Interviewer: The binder covers a patch of helices and loops on bacterial 6-carboxy-5,6,7,8-tetrahydropterin synthase. It is a nanobody, numbered sequentially rather than by an antibody scheme.

Target: MYKLVITSKFSAAHRLVDYPGACARIHGHNWTVKVTVAAKDVDDNGMVVDLVELKRHIDACVDQFDHRVLNDVPPFDRLNPTSENIAKYLYDFISERIDIKVEEVQVAEVDDYAVIFSPPND

Starting nanobody: EVQLVESGGGLVQPGGSLRLSCAASGGNARLYLAGWFRQAPGKEREFVAAIFSSFDITAYADSVKGRFTISADNSKNTAYLQMNSLKPEDTAVYYCAKLPAGGSYDWGQGTLVTVSS

The two are predicted to dock like this:
């Protein structure tokens, strides 16, 4: 089993509706997104996938948030843009747009901690 | 490359019902974030309904609320639009798209719905 990790970043603001404290005000982060994909086998060239091309696709997916207020981007106009909800959304969005199985999506708003989403039944 | 195919359109009398399907196929097809749009003759394309299936979030245009229901079957990579209590003003070509729609040319041929006596 090979696992490949692609890192992508975006800069965005958000606020958490009905949350006590400073997070209820609009504030910004430099978010880091790590996408893990998995495959059992390599191709005739010994590669699971072209990593440069995969990164290009993942960067394009993540770029929808860049320089945005996340609360203006559906579904986050109806759903708090927490790291948990962002990770699950990006899992869905990326999975629709690449041909390799997405194992998990990790989202970090700061370097100190991160949230990982993977679908149940692992 | 993932392809979206709309189906289920037809001619129906006012008050009738139709169910539209949007099937994703090709590659490792997935359809979690889907929307329906429509275009009547001489009018601009307008939003009808959206689903973010992993969050159980749906959204509807005011003109269809209470009459139309969007749903998804992730095991079949298919989104559906159940259209009840159809009116002549619902006559249009209906299109499905991955969300967000726009900025890309991922519109298909659509499926024609005609509501007439």
């Amino acid at each position: 089993m090979y696992k490949l990790v692609i890192t992508s970043k975006f800069s965005a603001a958000h606020r958490l509706v009905d949350y006590p404290g400073a997070c209820a005000r609009i504030h910004g982060h430099n978010w880091t997104v790590k996408v893990t994909v998995a495959a059992k086998d390599v191709d005739d060239n010994g590669m699971v996938v072209d990593l440069v091309e995969l990164k290009r696709h993942i960067d394009a997916c993540v770029d929808q948030f860049d320089h945005r207020v996340l609360n203006d981007v559906p579904p986050f106009d109806r759903l708090n843009p927490t790291s948990e909800n962002i990770a699950k959304y990006l899992y869905d969005f990326i999975s629709e747009r690449i041909d390799i199985k997405v194992e998990e999506v990790q989202v970090a708003e700061v370097d100190d901690y991160a949230v990982i989403f993977s679908p149940p039944n692992d | 490359e993932v392809q979206l195919v709309e189906s289920g359109g037809g001619l129906v009398q006012p008050g009738g019902s139709l169910r539209l399907s949007c099937a994703a196929s090709g590659g490792n097809a997935r359809l979690y974030l889907a929307g329906w749009f429509r275009q009547a003759p001489g009018k601009e394309r307008e939003f009808v309904a959206a689903i973010f299936s992993s969050f159980d979030i749906t959204a509807y245009a005011d003109s269809v609320k209470g009459r139309f229901t969007i749903s998804a079957d992730n095991s079949k990579n298919t989104a559906y639009l159940q259209m009840n209590s159809l009116k002549p003003e619902d006559t249009a070509v209906y299109y499905c798209a991955k969300l967000p729609a726009g900025g890309s040319y991922d519109w298909g041929q659509g499926t024609l719905v005609t509501v007439s006596s």

Designer: Every structure, gain, loss and tie here is computed rather than measured. Each round alters the parent, meaning the best design so far.

Interviewer: Binder Leu33 in CDR1 touches target Tyr89, Asp92, Phe93 and Glu96, while Pro100 in CDR3 meets Phe93. Does L33Y+P100I reduce binding?

Designer: Yes, predicted binding falls sharply, and no reliable pose emerges. Tyrosine may crowd the helix, but neither substitution is isolated.

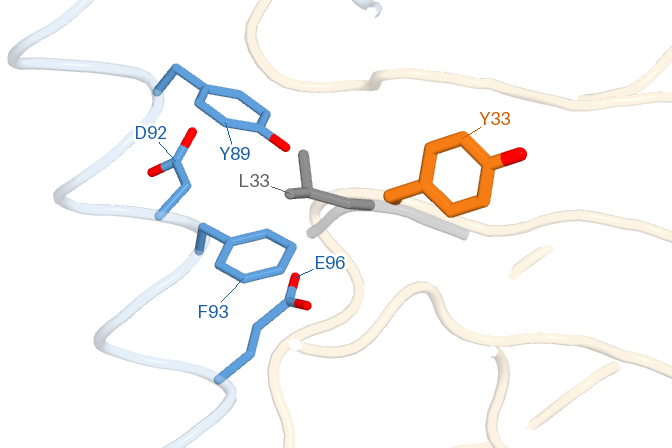
L33Y beside target Tyr89, Asp92, Phe93 and Glu96, with the old side chain gray, the new orange and target residues blue. These views use one predicted model apiece and draw its polar contacts as dashes; the description keeps to bonds found in a majority of the models.

Interviewer: Ala59 in CDR2 grazes target Arg78. Does the A59Y variant still hold on as well?

Designer: Yes, and even better in the prediction, so it becomes the parent. Tyr59 rests against target Pro74, Asp77 and Arg78 and hydrogen-bonds to Asp77, apparently spanning a gap alanine cannot.

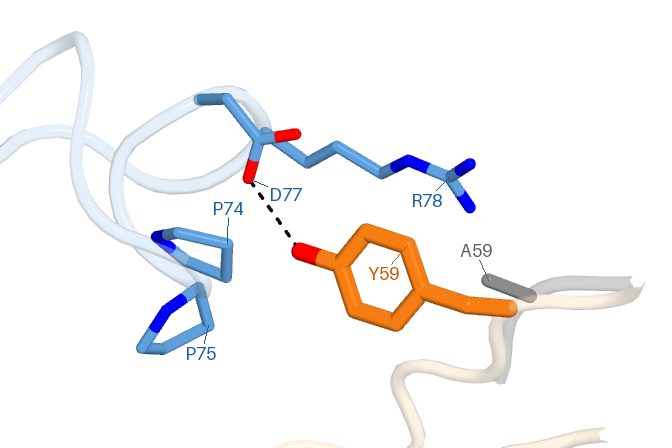
A59Y beside target Pro74, Asp77 and Arg78.

Interviewer: Binder Leu33 still lies against target Tyr89 and Phe93. Does L33H leave the target bound more firmly?

Designer: No, much less firmly by prediction, with no dependable pose. In this parent, a polar ring may substitute poorly for leucine against those aromatics.

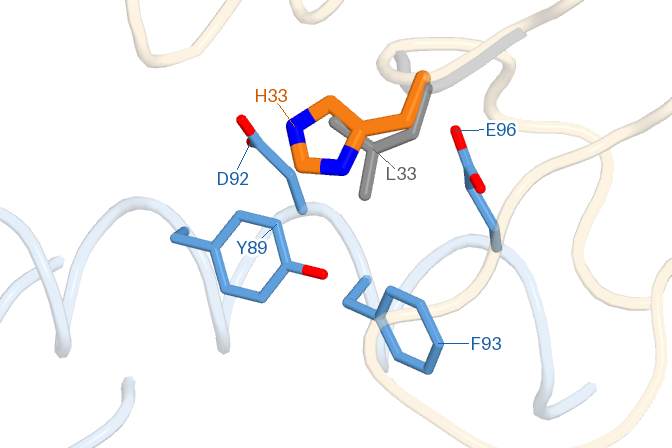
L33H laid onto the earlier pose, near target Tyr89, Asp92 and Phe93.

Interviewer: Does Y59N, replacing the binder's tyrosine against target Pro74, Asp77 and Arg78, reduce binding?

Designer: Yes, it reduces predicted binding. Asparagine only brushes Pro74 and Arg78 and loses the Asp77 hydrogen bond, probably for lack of reach.

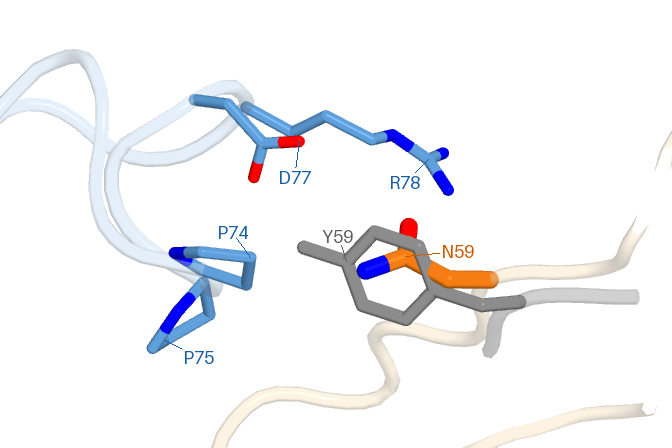
Y59N beside target Pro74, Asp77 and Arg78.

Interviewer: Binder Phe52 touches target Pro74, Pro75 and Tyr89, binder Leu99 makes a backbone hydrogen bond to Arg97, and binder Ala101 meets Phe93. Does F52Y+L99M+A101I hold on as well?

Designer: Yes, better as modelled, and all three carry forward. Tyr52 keeps the same partners, Met99 adds target Phe93, and Ile101 adds target Ala60 and Arg97. Extra hydrophobic packing may help, though no single substitution can take credit.

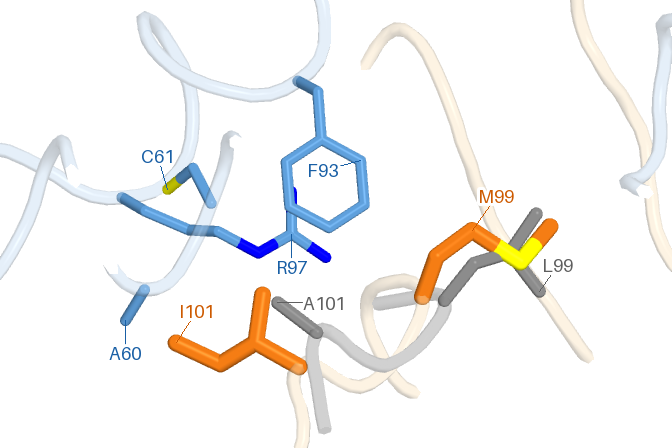
L99M+A101I beside target Ala60, Phe93 and Arg97.

Interviewer: Binder Tyr32 touches target Asp92 and Glu96, binder Tyr52 meets the two prolines, and binder Ser54 hydrogen-bonds to Lys88 and Asp92. Does Y32V+Y52N+S54T bind more firmly?

Designer: No, the predicted grip is far weaker, without a trustworthy pose. Removing two aromatic rings probably sacrifices packing, and threonine could also contribute.

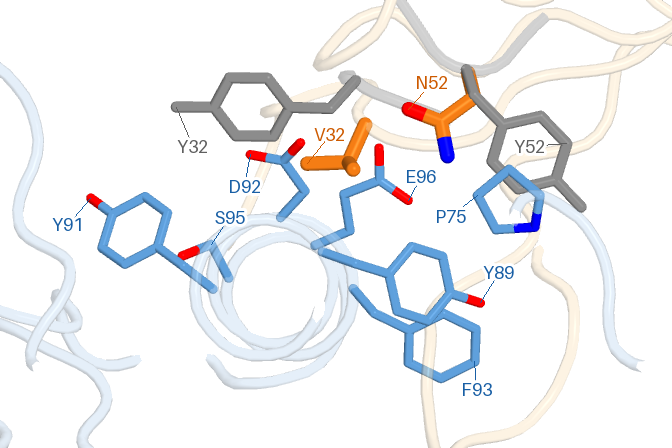
Y32V+Y52N laid onto the earlier pose, near target Pro75, Tyr89, Asp92 and Glu96.

Interviewer: Phe55 in CDR2 nestles among target Leu79, Asn85, Lys88 and Tyr89. Does F55D reduce binding?

Designer: Yes, computed binding drops steeply, and no convincing pose remains. Aspartate likely leaves that space unfilled while bringing negative charge near target Asp92.

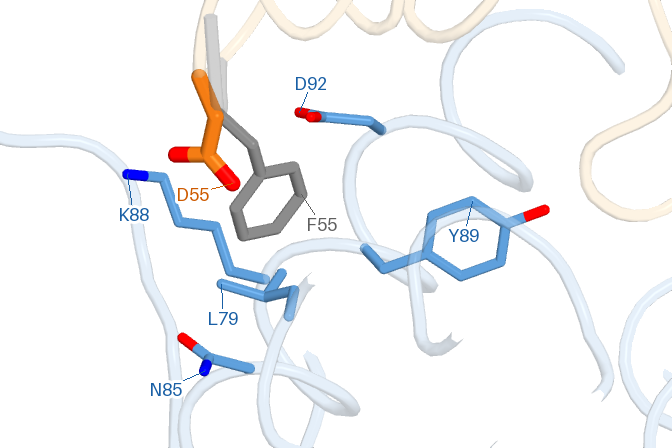
F55D laid onto the earlier pose, near target Leu79, Lys88, Tyr89 and Asp92.

Interviewer: L31V+F55Y changes that same phenylalanine and binder Leu31, which skims target Glu96. Does it hold on as well?

Designer: No, it is predicted to hold less well. Val31 stays peripheral, while Tyr55 hydrogen-bonds to the target backbone at Asn85 and Tyr89. Those bonds may not repay burying a hydroxyl, although valine could share the blame.

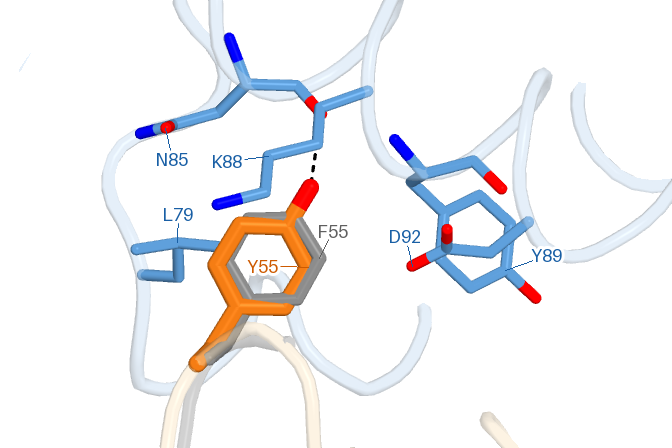
F55Y beside target Leu79, Asn85, Lys88 and Tyr89.

Interviewer: Binder Leu33 and Met99 touch target Phe93, and binder Tyr59 bonds to Asp77. I'm curious whether L33Y+Y59A+M99R binds more firmly.

Designer: No, far less firmly in the model. Tyr33 keeps only a backbone bond to target Glu96, and Ala59 hardly reaches Arg78. Arg99 gains hydrogen bonds to target Gln64, Pro74 and Tyr89, apparently too little compensation.

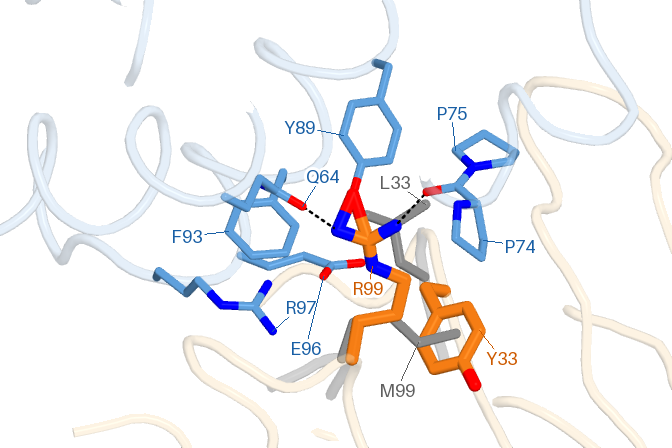
L33Y+M99R beside target Gln64, Pro74, Tyr89, Phe93 and Glu96.

Interviewer: Does S54Y, replacing the binder's serine bonded to target Lys88 and Asp92, reduce binding?

Designer: Yes, the predicted loss is large, and the pose becomes uncertain. A bulky ring probably cannot reproduce serine's close approach to Asp92.

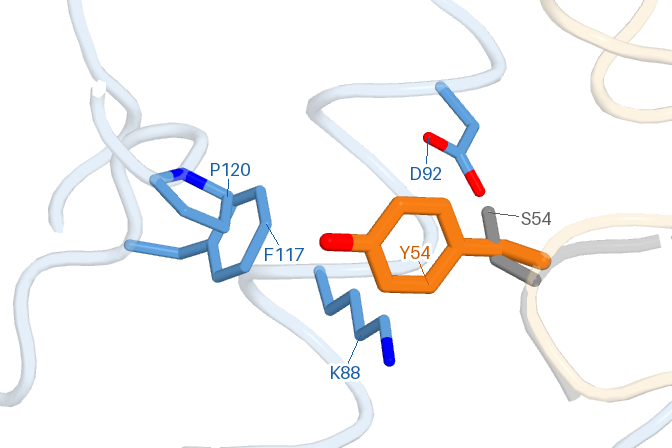
S54Y laid onto the earlier pose, near target Lys88 and Asp92.

Interviewer: Binder Thr58 makes a backbone bond to target Arg78, and binder Tyr59 contacts Asp77 and Arg78. Does T58D+Y59V hold on as well?

Designer: No, its computed hold is much poorer. Asp58 makes no lasting contact, and Val59 touches only Arg78. Losing both hydrogen bonds plausibly loosens CDR2 from this loop.

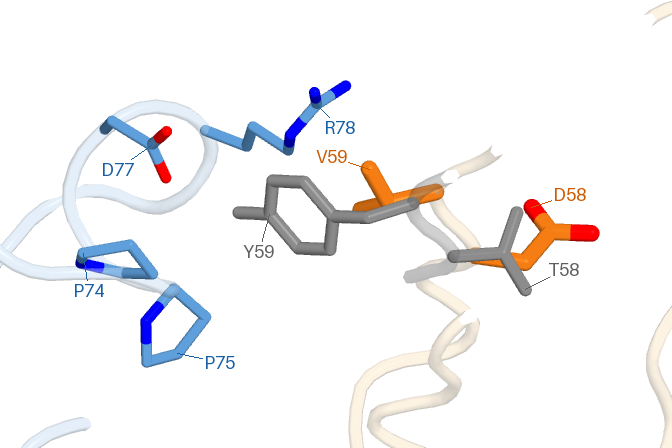
T58D+Y59V beside target Pro74, Asp77 and Arg78.

Interviewer: Binder Leu33 and Phe55 both touch target Tyr89, along with Phe93 and Leu79 respectively. Does L33H+F55W leave the target bound more firmly?

Designer: Yes, more firmly by prediction, making this the parent. His33 hydrogen-bonds to target Asp92, Trp55 adds target Pro75 and a bond to Asn85, and binder Ile101 gains Gln64. Histidine alone fared badly in an earlier round, so its effect seems to depend on its surroundings, perhaps tryptophan or the intervening substitutions.

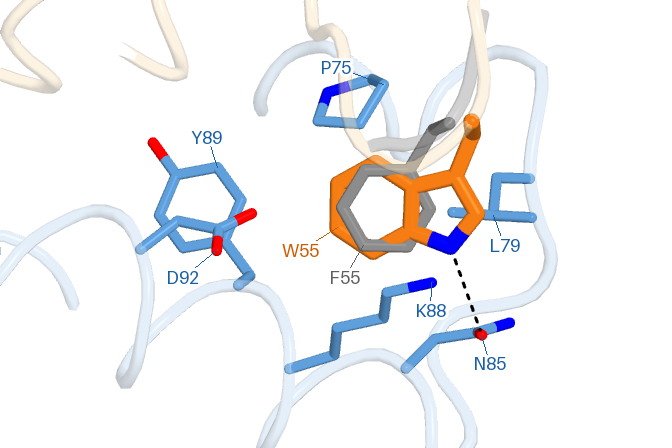
F55W beside target Pro75, Leu79, Asn85 and Tyr89.

Interviewer: Binder Tyr52 lies against target Pro74, Pro75 and Tyr89. Does Y52V reduce binding?

Designer: Yes, greatly, in the prediction. Valine loses Pro74, and binder His33 and Ser54 lose their respective bonds to target Asp92 and Lys88. The ring may brace neighbouring contacts.

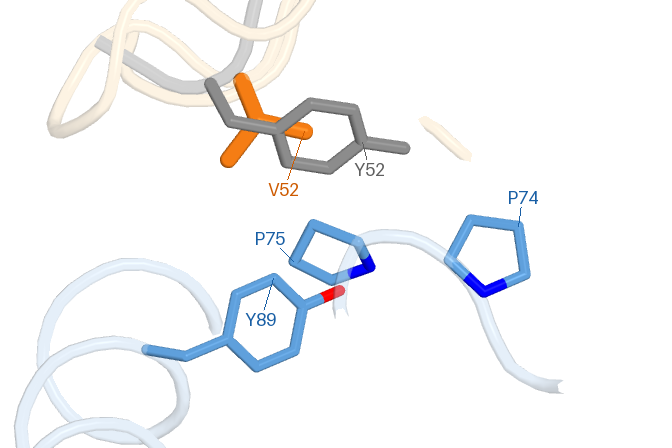
Y52V beside target Pro74, Pro75 and Tyr89.

Interviewer: Lys98 in CDR3 touches target Glu96 and bonds to its backbone. Does K98R hold on as well?

Designer: Yes, about as well as modelled, so the parent stays. Arginine keeps that bond and adds target Arg97, while binder His33 loses its Asp92 bond. Either long, positive side chain seems adequate.

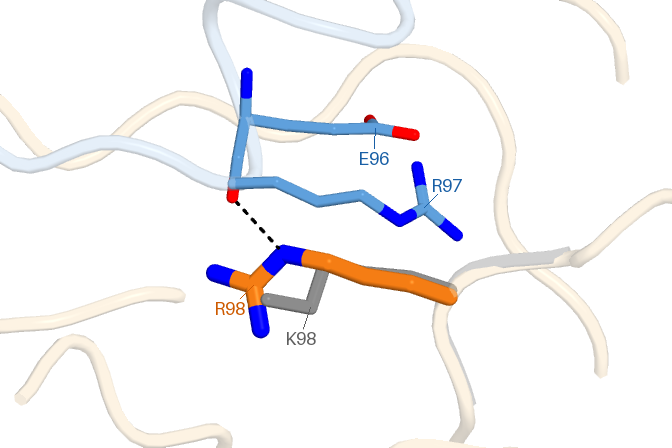
K98R beside target Glu96 and Arg97.

Interviewer: Binder Leu31 and Lys98 sit by target Glu96, and binder Tyr52 covers the prolines. Does L31P+Y52F+K98R bind more firmly?

Designer: No, predicted binding is far weaker. The nanobody sits differently, with Phe52 on target Ala13 and His27, and neither Pro31 nor Arg98 in steady contact. Since Phe52 and Arg98 were each tolerated before, proline distorting CDR1 is a plausible but unisolated cause.

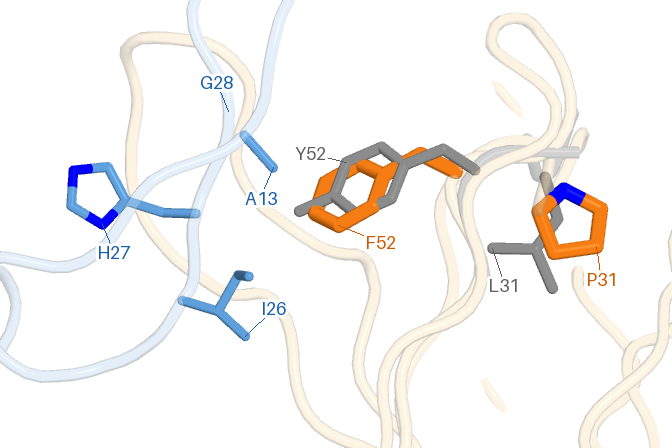
L31P+Y52F near target Ala13 and His27, with the old binder laid onto the new pose.

Interviewer: Binder Arg30 touches target Ser95, binder Pro100 grazes Gln64, Phe93 and Arg97, and binder Ile101 sits among Gln64, Phe65, Arg68, Val73, Tyr89 and Phe93. Does R30K+P100L+I101F reduce binding?

Designer: Yes, modelled binding falls heavily. Lys30 adds target Glu96, Leu100 stays marginal, and Phe101 shifts toward target His57, Cys61 and Ile94. The ring may not fit isoleucine's niche, or losing proline may reshape CDR3.

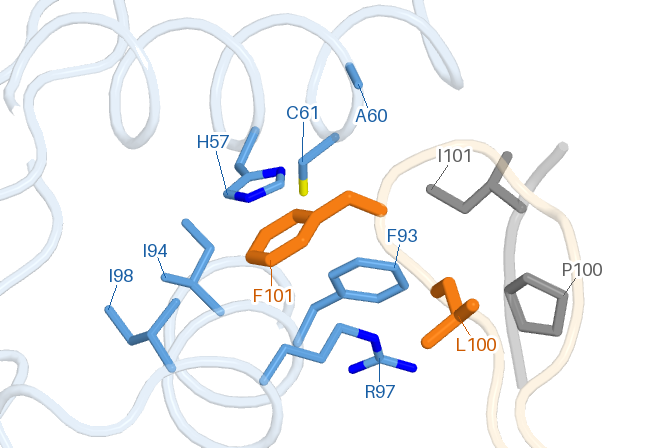
P100L+I101F near target His57, Cys61, Phe93 and Ile94, with the old binder laid onto the new pose.

Interviewer: Which design comes out best?

Designer: The one carrying L33H+F52Y+F55W+A59Y+L99M+A101I, predicted to bind far better than the start, with a confidently modelled interface.

Final nanobody: EVQLVESGGGLVQPGGSLRLSCAASGGNARLYHAGWFRQAPGKEREFVAAIYSSWDITYYADSVKGRFTISADNSKNTAYLQMNSLKPEDTAVYYCAKMPIGGSYDWGQGTLVTVSS

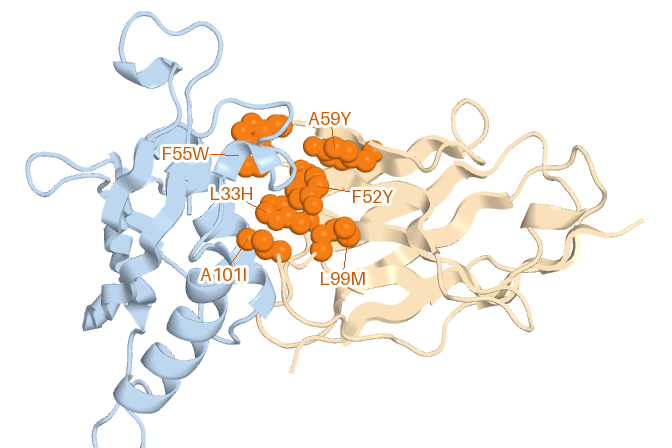
The final complex, with the target pale blue, the binder pale orange and substituted side chains as orange spheres.

Interviewer: What does this target want from a binder?

Designer: The predictions favor aromatic CDR2 side chains: Tyr52 on target Pro74 and Pro75, Trp55 by Leu79 and Tyr89, and Tyr59 reaching Asp77, the only gain isolated to one substitution. Along the target helix, they favor binder Tyr32 against Glu96, small Ser54 bonding to Asp92, and lysine or arginine at 98. Binder position 33 suits leucine, or histidine in the final setting, while Ile101 fills a largely hydrophobic niche beside target Phe93.

They disfavor shrinking binder positions 52 or 59, negative charge at 55 and bulk at 54. Tyr33, Pro31 and Phe101 also look risky in the binder, though each appears only alongside other substitutions.